Fitting a nanobody to a helix and loop on a methyltransferase domain

The chemical problem at this site is to cover exposed leucines while accommodating the charged side chains around them and the polar backbone of the neighboring loop. The target is a methylated-DNA-[protein]-cysteine S-methyltransferase DNA binding domain-containing protein from the Microgenomates group. All structures and effects on binding here are computed, not measured, and reflect how a structure prediction model judges the interface.

Target: MQDQLKQRIIEIVKKIPAGKVATYGQIAEMVGIRDARMVARAISGNEDPEIPCHRLVKADGLLALNYSKGDWREDRKKLLLEGVGFLAERRVDLERSRCEY

Starting nanobody: QVQLQESGGGLVQAGGSLRLSCAASGTISSDYVDGWYRQAPGKQREWVAGILTDGDTDYADFVKGRFTISRDNAKNTVFLQMNSLKPEDTAVYYCNRHRYLESPEQGPWGKGTQVTVSS

Structure prediction before any mutation:
Amino acid sequence: MQDQLKQRIIEIVKKIPAGKVATYGQIAEMVGIRDARMVARAISGNEDPEIPCHRLVKADGLLALNYSKGDWREDRKKLLLEGVGFLAERRVDLERSRCEY
Amino acid sequence: QVQLQESGGGLVQAGGSLRLSCAASGTISSDYVDGWYRQAPGKQREWVAGILTDGDTDYADFVKGRFTISRDNAKNTVFLQMNSLKPEDTAVYYCNRHRYLESPEQGPWGKGTQVTVSS
């Protein structure tokens, strides 16, 4: 049960296209859970490069500090390269770059 | 205001290679991203590759290992080396340059260059 939830989260995250982002809350809603922190825990410590954890952001577009290598600047570089827009150094422009479901 | 012009497209057999160029005129005084995008008929424009002012690069999964983005700063020109071309690479290829605090939707975009890969 818990492993199936984690796998569903991973499969949705894998489908976030380059150039788009999703919030942890969007993923939580899609898998039917209320606690967006469970999405963060499911991908925490991920080292699989095929899972684009850098495309997950907090509700207000802020880059999370601790979910990839612990360096939001590397996530920012990946997002910039993919054409994701920013409003500030650590804040994605969700209006332009949010993945629609 | 930056203006962009793509060139180097054409017709090539599957397995072949092409090198696209994007000549930029004008200047940007802040950090920017150069990117290649493509659009096939009836599809949305999709990201192919990007390069930052510091030289870092990244690629869409469907082109990794086959395409290489590069930039010649002295000529203000961005390149896309396309190897091992497949028929599904057929599209109009566009380049884009934008500031870090903007998005590619705001332009500028080049006019595009057609790449056609025959089977």
């Amino acid at each position: 049960m818990q492993d199936q939830l984690k796998q569903r989260i991973i499969e949705i995250v894998k489908k976030i296209p380059a150039g788009k982002v999703a919030t942890y809350g969007q993923i939580a809603e899609m898998v039917g859970i209320r606690d967006a922190r469970m999405v963060a825990r499911a991908i925490s410590g991920n080292e699989d490069p095929e899972i684009p954890c850098h495309r997950l952001v907090k509700a207000d577009g802020l880059l999370a500090l601790n979910y990839s290598k612990g360096d939001w600047r590397e996530d920012r570089k990946k997002l910039l390269l993919e054409g994701v827009g920013f409003l500030a150094e650590r804040r994605v422009d969700l209006e332009r770059s949010r993945c629609e479901y | 205001q930056v203006q962009l012009q793509e060139s180097g497209g054409g017709l090539v057999q599957a397995g072949g290679s092409l090198r696209l160029s994007c000549a930029a005129s004008g200047t940007i005084s802040s950090d920017y991203v150069d990117g290649w995008y493509r659009q096939a008929p009836g599809k949305q424009r999709e990201w192919v590759a990007g390069i930052l002012t510091d030289g870092d690069t990244d690629y869409a999964d469907f082109v990794k290992g086959r395409f290489t983005i590069s930039r010649d700063n002295a000529k203000n020109t961005v390149f896309l080396q396309m190897n091992s071309l497949k028929p599904e690479d057929t599209a109009v290829y566009y380049c884009n340059r934008h500031r870090y605090l903007e998005s590619p939707e705001q332009g500028p975009w080049g006019k595009g260059t057609q790449v056609t890969v025959s089977s």

Numbering runs sequentially along each chain, without an antibody scheme. Each mutant is made from and compared with the reference, the best design so far, which at first is the starting nanobody.

Q: What does Ile51Leu+Glu102Val do?

A: The binder's Ile51, in CDR2, only grazes target Leu81, and Glu102, in CDR3, brushes the target loop from Val84 to Phe86. The mutant ranks lower and is dropped. Both new residues stay marginal, while binder Gln106 loses its packing on target Arg96. That indirect loss may matter, but it cannot be assigned to either edit.

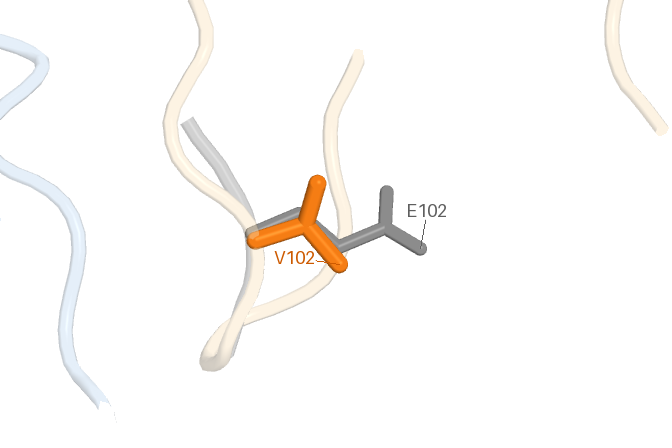
Glu102Val has no target residue near enough to draw; in the close-ups, old side chains are gray, new ones orange and target residues blue. Each close-up shows one of several predicted models, with close polar atoms joined by dashes; the text counts only contacts that most of the models share.

Q: How does Asp58Val fare?

A: Asp58, in the binder's CDR2, rests on target Leu81, with its negative charge close to that of target Glu82. The mutant ranks far lower. The model cannot place it with confidence, so there are no contacts to interpret. Valine removes the charge, but its branching close to the backbone may be hard to fit here.

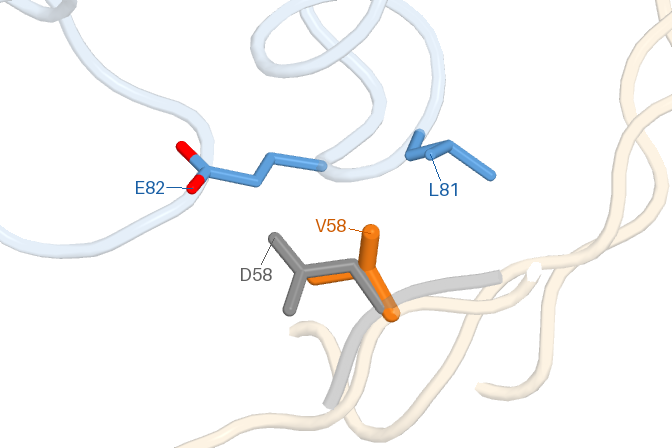
Asp58Val beside target Leu81 and Glu82.

Q: What about Asp58Gly?

A: This replaces the same aspartate, lying against target Leu81 and near Glu82. The mutant ranks higher and becomes the reference. Gly58 makes only glancing contact with Leu81, and the like-charge pairing is gone. Since valine is also neutral, losing the charge cannot be the whole explanation: the position probably benefits from glycine's small size or flexibility too.

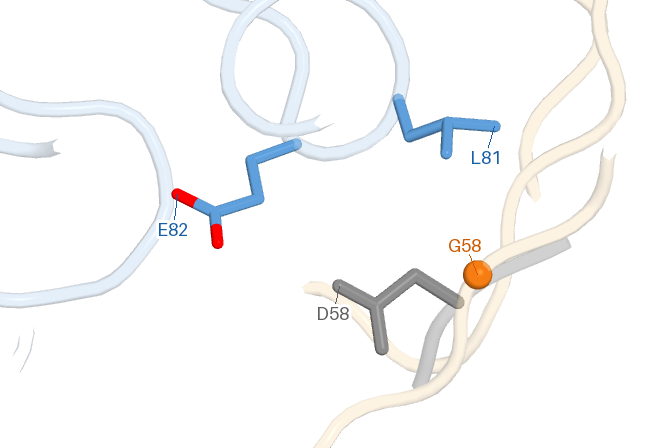
Asp58Gly with target Leu81 and Glu82.

Q: What comes of His98Arg+Pro104Ala?

A: In the binder's CDR3, His98 hardly reaches target Gly83, while Pro104 packs against it. The pair ranks higher, and both edits are carried forward.

Arg98 hydrogen-bonds to the backbone of target Leu80 and Val84, and both new residues pack on Gly83. Ala104 also forms a backbone hydrogen bond with Gly83, and binder Tyr100 gains one with target Phe86, although binder Leu101 leaves Phe86. Arginine offers donors on a long arm, and alanine has the backbone NH that proline lacks. Both plausibly suit the target's exposed backbone, but their shares cannot be separated.

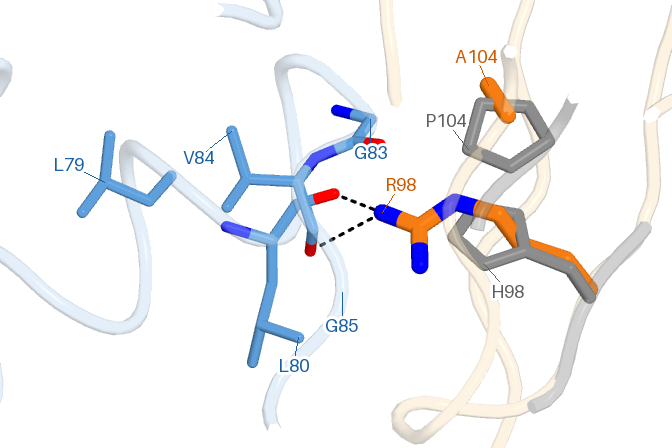
His98Arg+Pro104Ala along target Leu80, Gly83 and Val84.

Q: How does Arg98Pro+Gln106Lys compare?

A: The binder's Arg98 bonds to the backbone of target Leu80 and Val84, and Gln106 leans on target Arg96. This mutant ranks lower. Pro98 has no lasting contact, Lys106 still packs on Arg96, and binder Asp54 loses its salt bridge to target Lys77. Proline cannot donate hydrogen bonds, and lysine puts a positive charge beside another, so either could be responsible.

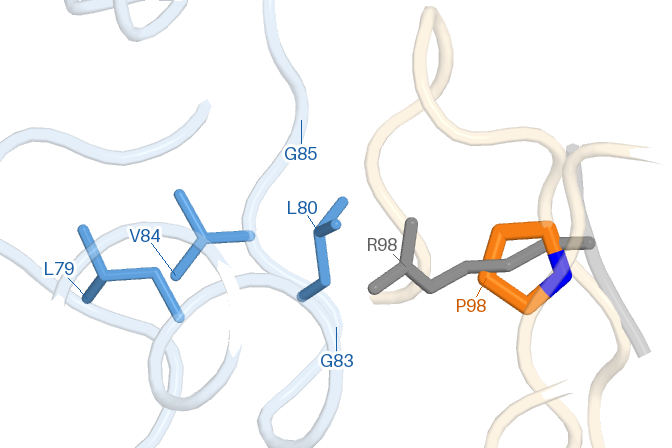
Arg98Pro near target Leu80, Gly83 and Val84.

Q: What is the effect of Leu52Phe?

A: Leu52, in the binder's CDR2, sits against Lys77 and Leu81 on the target helix. With this edit the design ranks far lower. Phe52 keeps Lys77 but loses Leu81. In CDR3, Tyr100 gives up its bond to target Phe86 and Leu101 its packing on target Leu87. The larger, flat ring probably fits poorly and shifts the binder across the site.

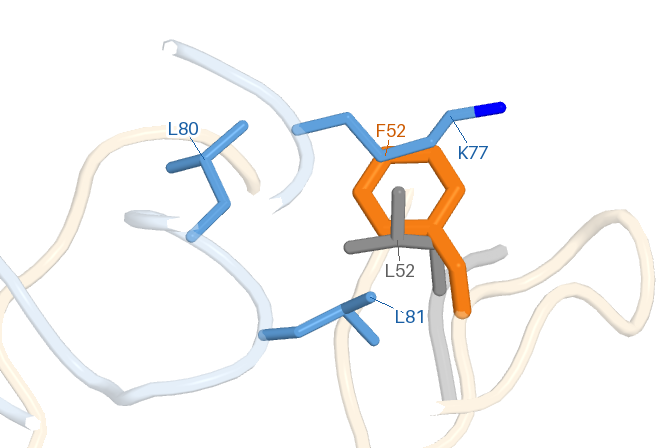
Leu52Phe against target Lys77, Leu80 and Leu81.

Q: Where does Glu102Met+Glu105Asp land?

A: The binder's Glu102 skims target Val84 and Gly85, and Glu105, also in CDR3, forms a salt bridge with target Lys20 in this reference. The mutant ranks higher and takes over as the reference. Met102 is just as peripheral, and Asp105 only brushes target Lys20 and Arg96, but binder Ser103 now packs on Arg96. CDR3 may settle better, though the contacts do not clearly explain the gain.

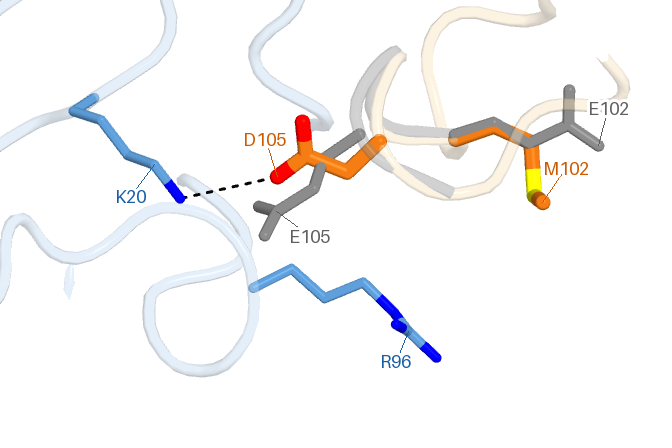
Glu102Met+Glu105Asp with target Lys20 and Arg96.

Q: What happens with Leu101Gly+Gln106Glu?

A: Binder Leu101 packs on target Leu87, and Gln106 on target Arg96. The result ranks far lower. Gly101 makes a backbone hydrogen bond with target Ala88, but Glu106 has no stable partner. Binder Arg98 no longer packs on target Gly83, and Tyr100 loses its bond to target Phe86. Removing the leucine may loosen CDR3, although the glutamate could contribute.

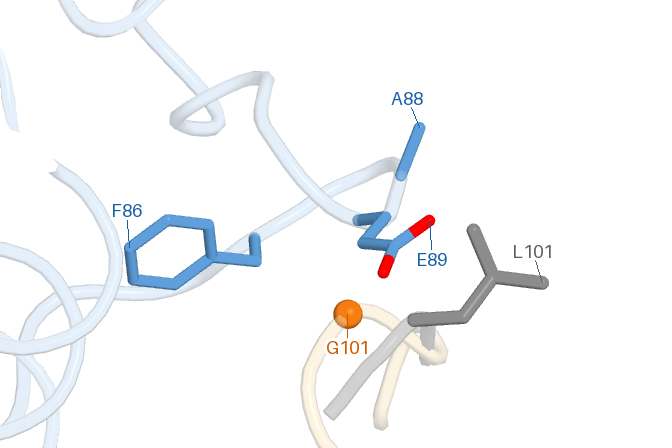
Leu101Gly near target Phe86, Ala88 and Glu89, with the old binder laid onto the new pose.

Q: And Tyr100Phe+Asp105Leu?

A: The binder's Tyr100 covers target Leu80 and bonds to Phe86 through its backbone, while Asp105 lies at the fringe of target Lys20 and Arg96. The combination ranks lower. Both replacements keep these contacts, which leaves the drop unexplained. Losing the tyrosine hydroxyl, or trading an acid for a hydrophobic group near basic residues, might be the cost.

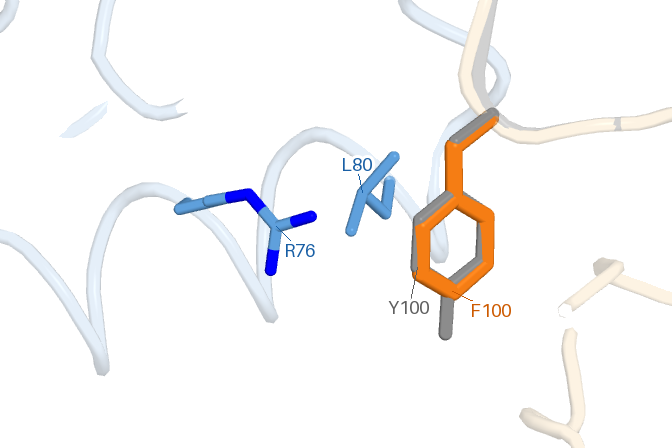
Tyr100Phe beside target Arg76 and Leu80.

Q: What does Ala104Pro+Gln106Glu bring?

A: Binder Ala104 packs on and hydrogen-bonds to target Gly83, and Gln106 rests on target Arg96. The mutant ranks lower. Both new residues merely graze Arg96. The binder's Leu101 and Met102 pick up contacts with target Phe86, but Arg98 loses its bond to target Leu80 and Ser103 leaves Arg96. Proline's missing NH fits the loss of the Gly83 bond, though its effect is not isolated.

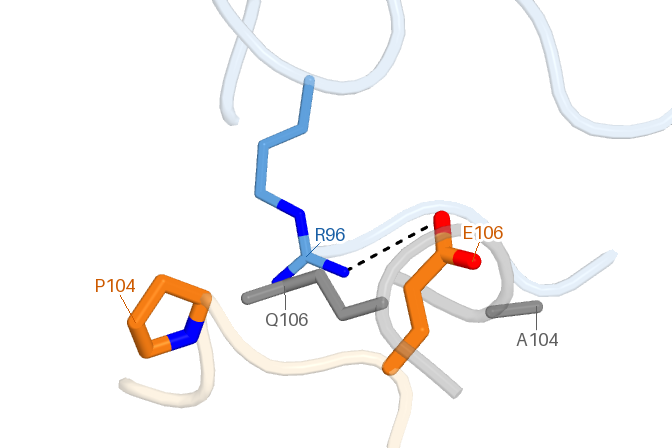
Ala104Pro+Gln106Glu near target Arg96, with the old binder laid onto the new pose.

Q: How does the design respond to Arg98Asn+Met102Phe?

A: Binder Arg98 reaches the backbone of target Leu80 and Val84, whereas Met102 just touches target Val84 and Gly85. This version ranks far lower. Asn98 bonds to the backbone of target Gly83 instead, and Phe102 grazes target Phe86. Binder Ala104 lets go of Gly83, and Leu101 of target Leu87. Asparagine is probably too short to replace arginine, and the new ring may also disturb CDR3.

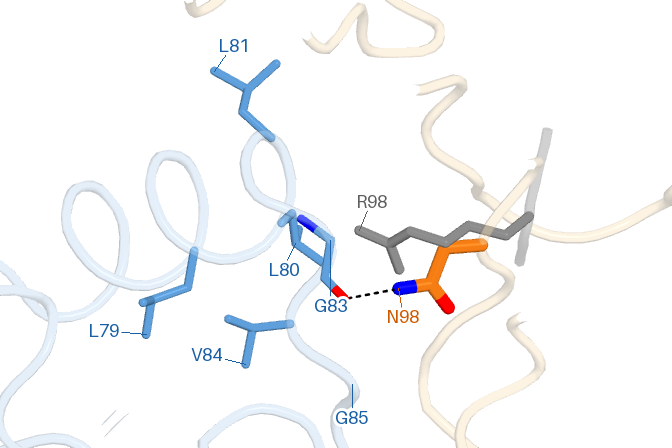
Arg98Asn alongside target Leu80, Gly83 and Val84.

Q: What follows from Gly50Asp+Leu101Ile?

A: Gly50, in the binder's CDR2, makes slight contact with target Leu81, and Leu101 lies on target Leu87. The mutant ranks far lower, and the model finds no reliable arrangement for the complex. Aspartate may force bulk and charge against the helix, or isoleucine's branching may distort CDR3, but there are no contacts to decide between them.

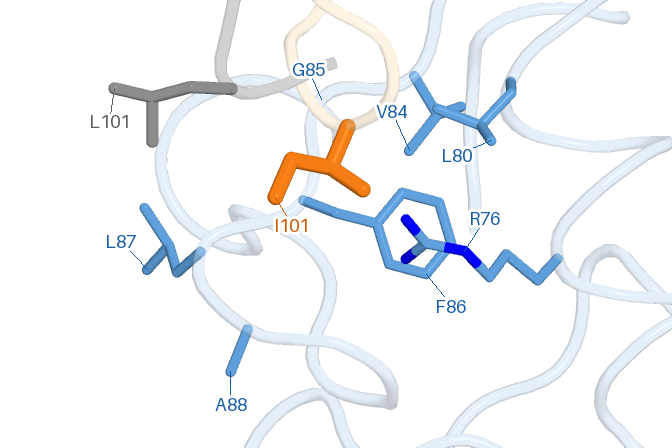
Leu101Ile near target Phe86, Leu87 and Ala88, with the mutant laid onto the earlier design's pose.

Q: How does Asp105Thr+Gln106Asp turn out?

A: The binder's Asp105 is loosely near target Lys20 and Arg96, and Gln106 packs on Arg96. Together the edits rank lower. Thr105 has no persistent contact, while Asp106 keeps the packing and adds a salt bridge to Arg96. Such an exposed ion pair competes with water and may be worth little, but the contacts alone do not account for the drop.

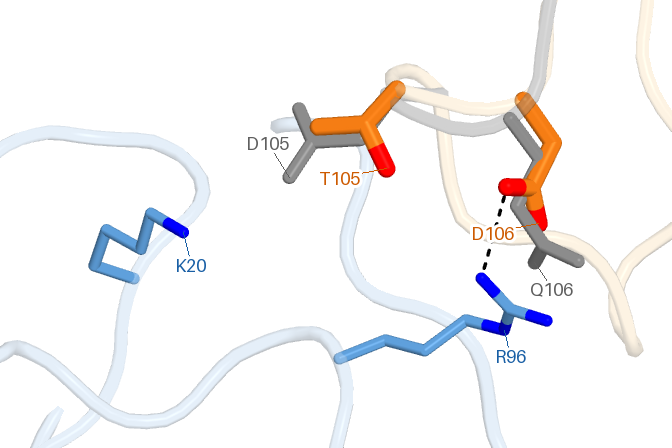
Asp105Thr+Gln106Asp with target Lys20 and Arg96.

Q: What does Asp56Ser change?

A: Asp56, in the binder's CDR2, forms a salt bridge with target Lys77. The mutant ranks about level with the reference, which stays in place. Ser56 only brushes target Lys77 and Leu81. The bridge appears dispensable, perhaps because binder Asp54 still pairs with the same lysine.

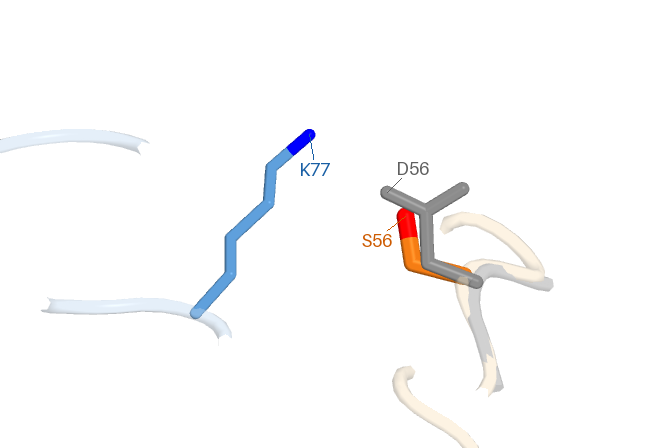
Asp56Ser next to target Lys77.

Q: Where does Tyr100Val+Gln106Glu stand?

A: Binder Tyr100 lies over target Leu80 and bonds to the backbone of Phe86, while Gln106 meets target Arg96. The mutant ranks lower. Val100 retains both interactions, and Glu106 adds a salt bridge to Arg96, but binder Leu101 slips off target Leu87. The smaller valine may support CDR3 less well, though the glutamate could also be at fault.

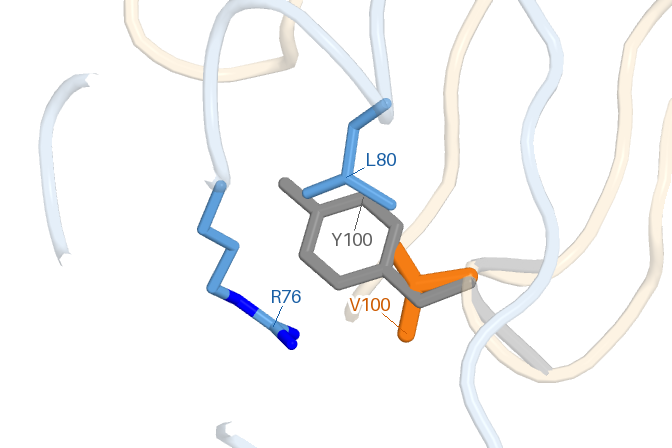
Tyr100Val beside target Arg76 and Leu80.

Q: What results from Arg98Ile+Ser103Leu?

A: The binder's Arg98 bonds to target Leu80 and Val84 and packs on Gly83, and Ser103 sits against target Arg96. This pair ranks lower. Ile98 keeps only the packing, and Leu103 finds no consistent partner. Binder Ala104 loses its bond to Gly83, and Asp54 its bridge to target Lys77. New packing elsewhere apparently cannot make up for the lost polar contacts.

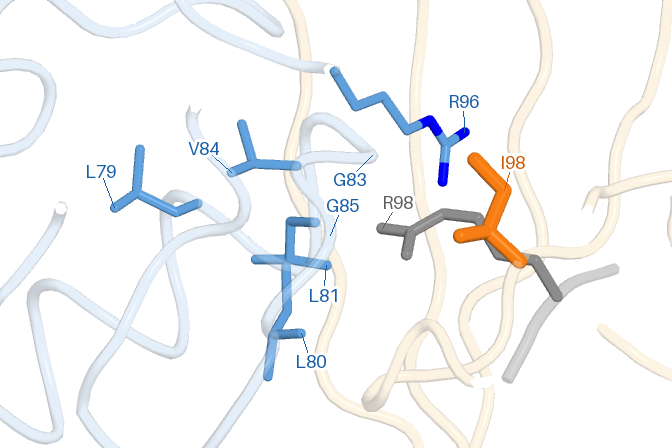
Arg98Ile with target Leu80, Gly83, Val84 and Arg96.

Q: What is the outcome of Leu52Glu?

A: Binder Leu52 packs on target Lys77 and Leu81. The mutant ranks far lower. Glu52 stays on Leu81 but forms no salt bridge with Lys77. Binder Tyr100 loses its bond to target Phe86, and Leu101 shifts from target Leu87 to Phe86. Since phenylalanine also ranks far lower, this spot probably needs both leucine's nonpolar character and its shape.

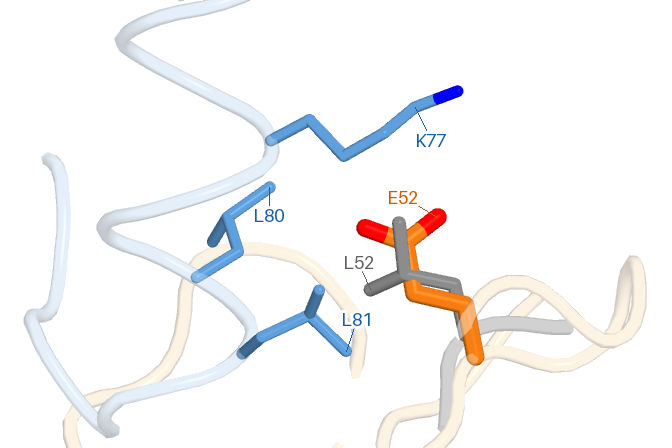
Leu52Glu against target Lys77, Leu80 and Leu81.

The best design overall carries Asp58Gly+His98Arg+Glu102Met+Pro104Ala+Glu105Asp. It ranks far higher than the start, and its interface is predicted with confidence.

Final nanobody: QVQLQESGGGLVQAGGSLRLSCAASGTISSDYVDGWYRQAPGKQREWVAGILTDGDTGYADFVKGRFTISRDNAKNTVFLQMNSLKPEDTAVYYCNRRRYLMSADQGPWGKGTQVTVSS

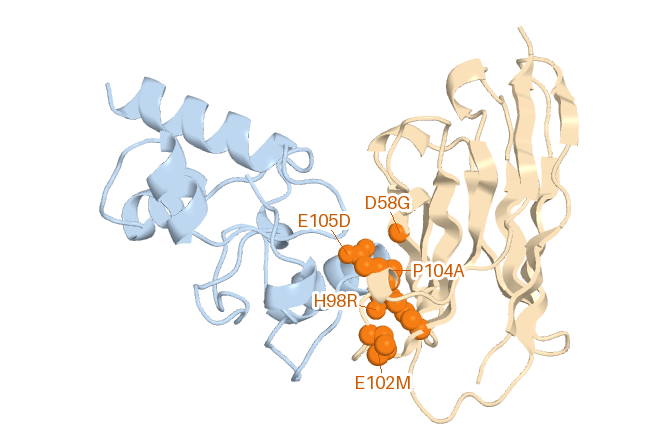
The whole final complex, with the target pale blue, the binder pale orange and side chains that differ from the start as orange spheres.

On the target helix, the predictions favor closely fitted nonpolar cover. The binder's Val33 and Tyr100 lie on target Leu80, and Leu52 lies on Lys77 and Leu81. Framework Trp47 packs on target Ala18, Leu81 and Glu82 and bonds to the backbone of Leu81, although neither it nor Val33 is varied. Binder position 58 does best as glycine, and acidic Asp54 and Asp56 meet target Lys77, with Asp56 replaceable by serine.

Along the target loop, the predictions favor hydrogen bonds to backbone: a long donor at binder position 98, a small residue with a free NH at 104, and the main chain of Tyr100. Binder Leu101 supplies packing on target Leu87, while Ser103 and Gln106 offer neutral polar contact with target Arg96. These preferences come from paired edits and are less certain.

The predictions argue against an aromatic ring or an acid at binder position 52, valine at 58, and replacing Arg98. They also give no support to a charge at 106, even when it forms a salt bridge with target Arg96.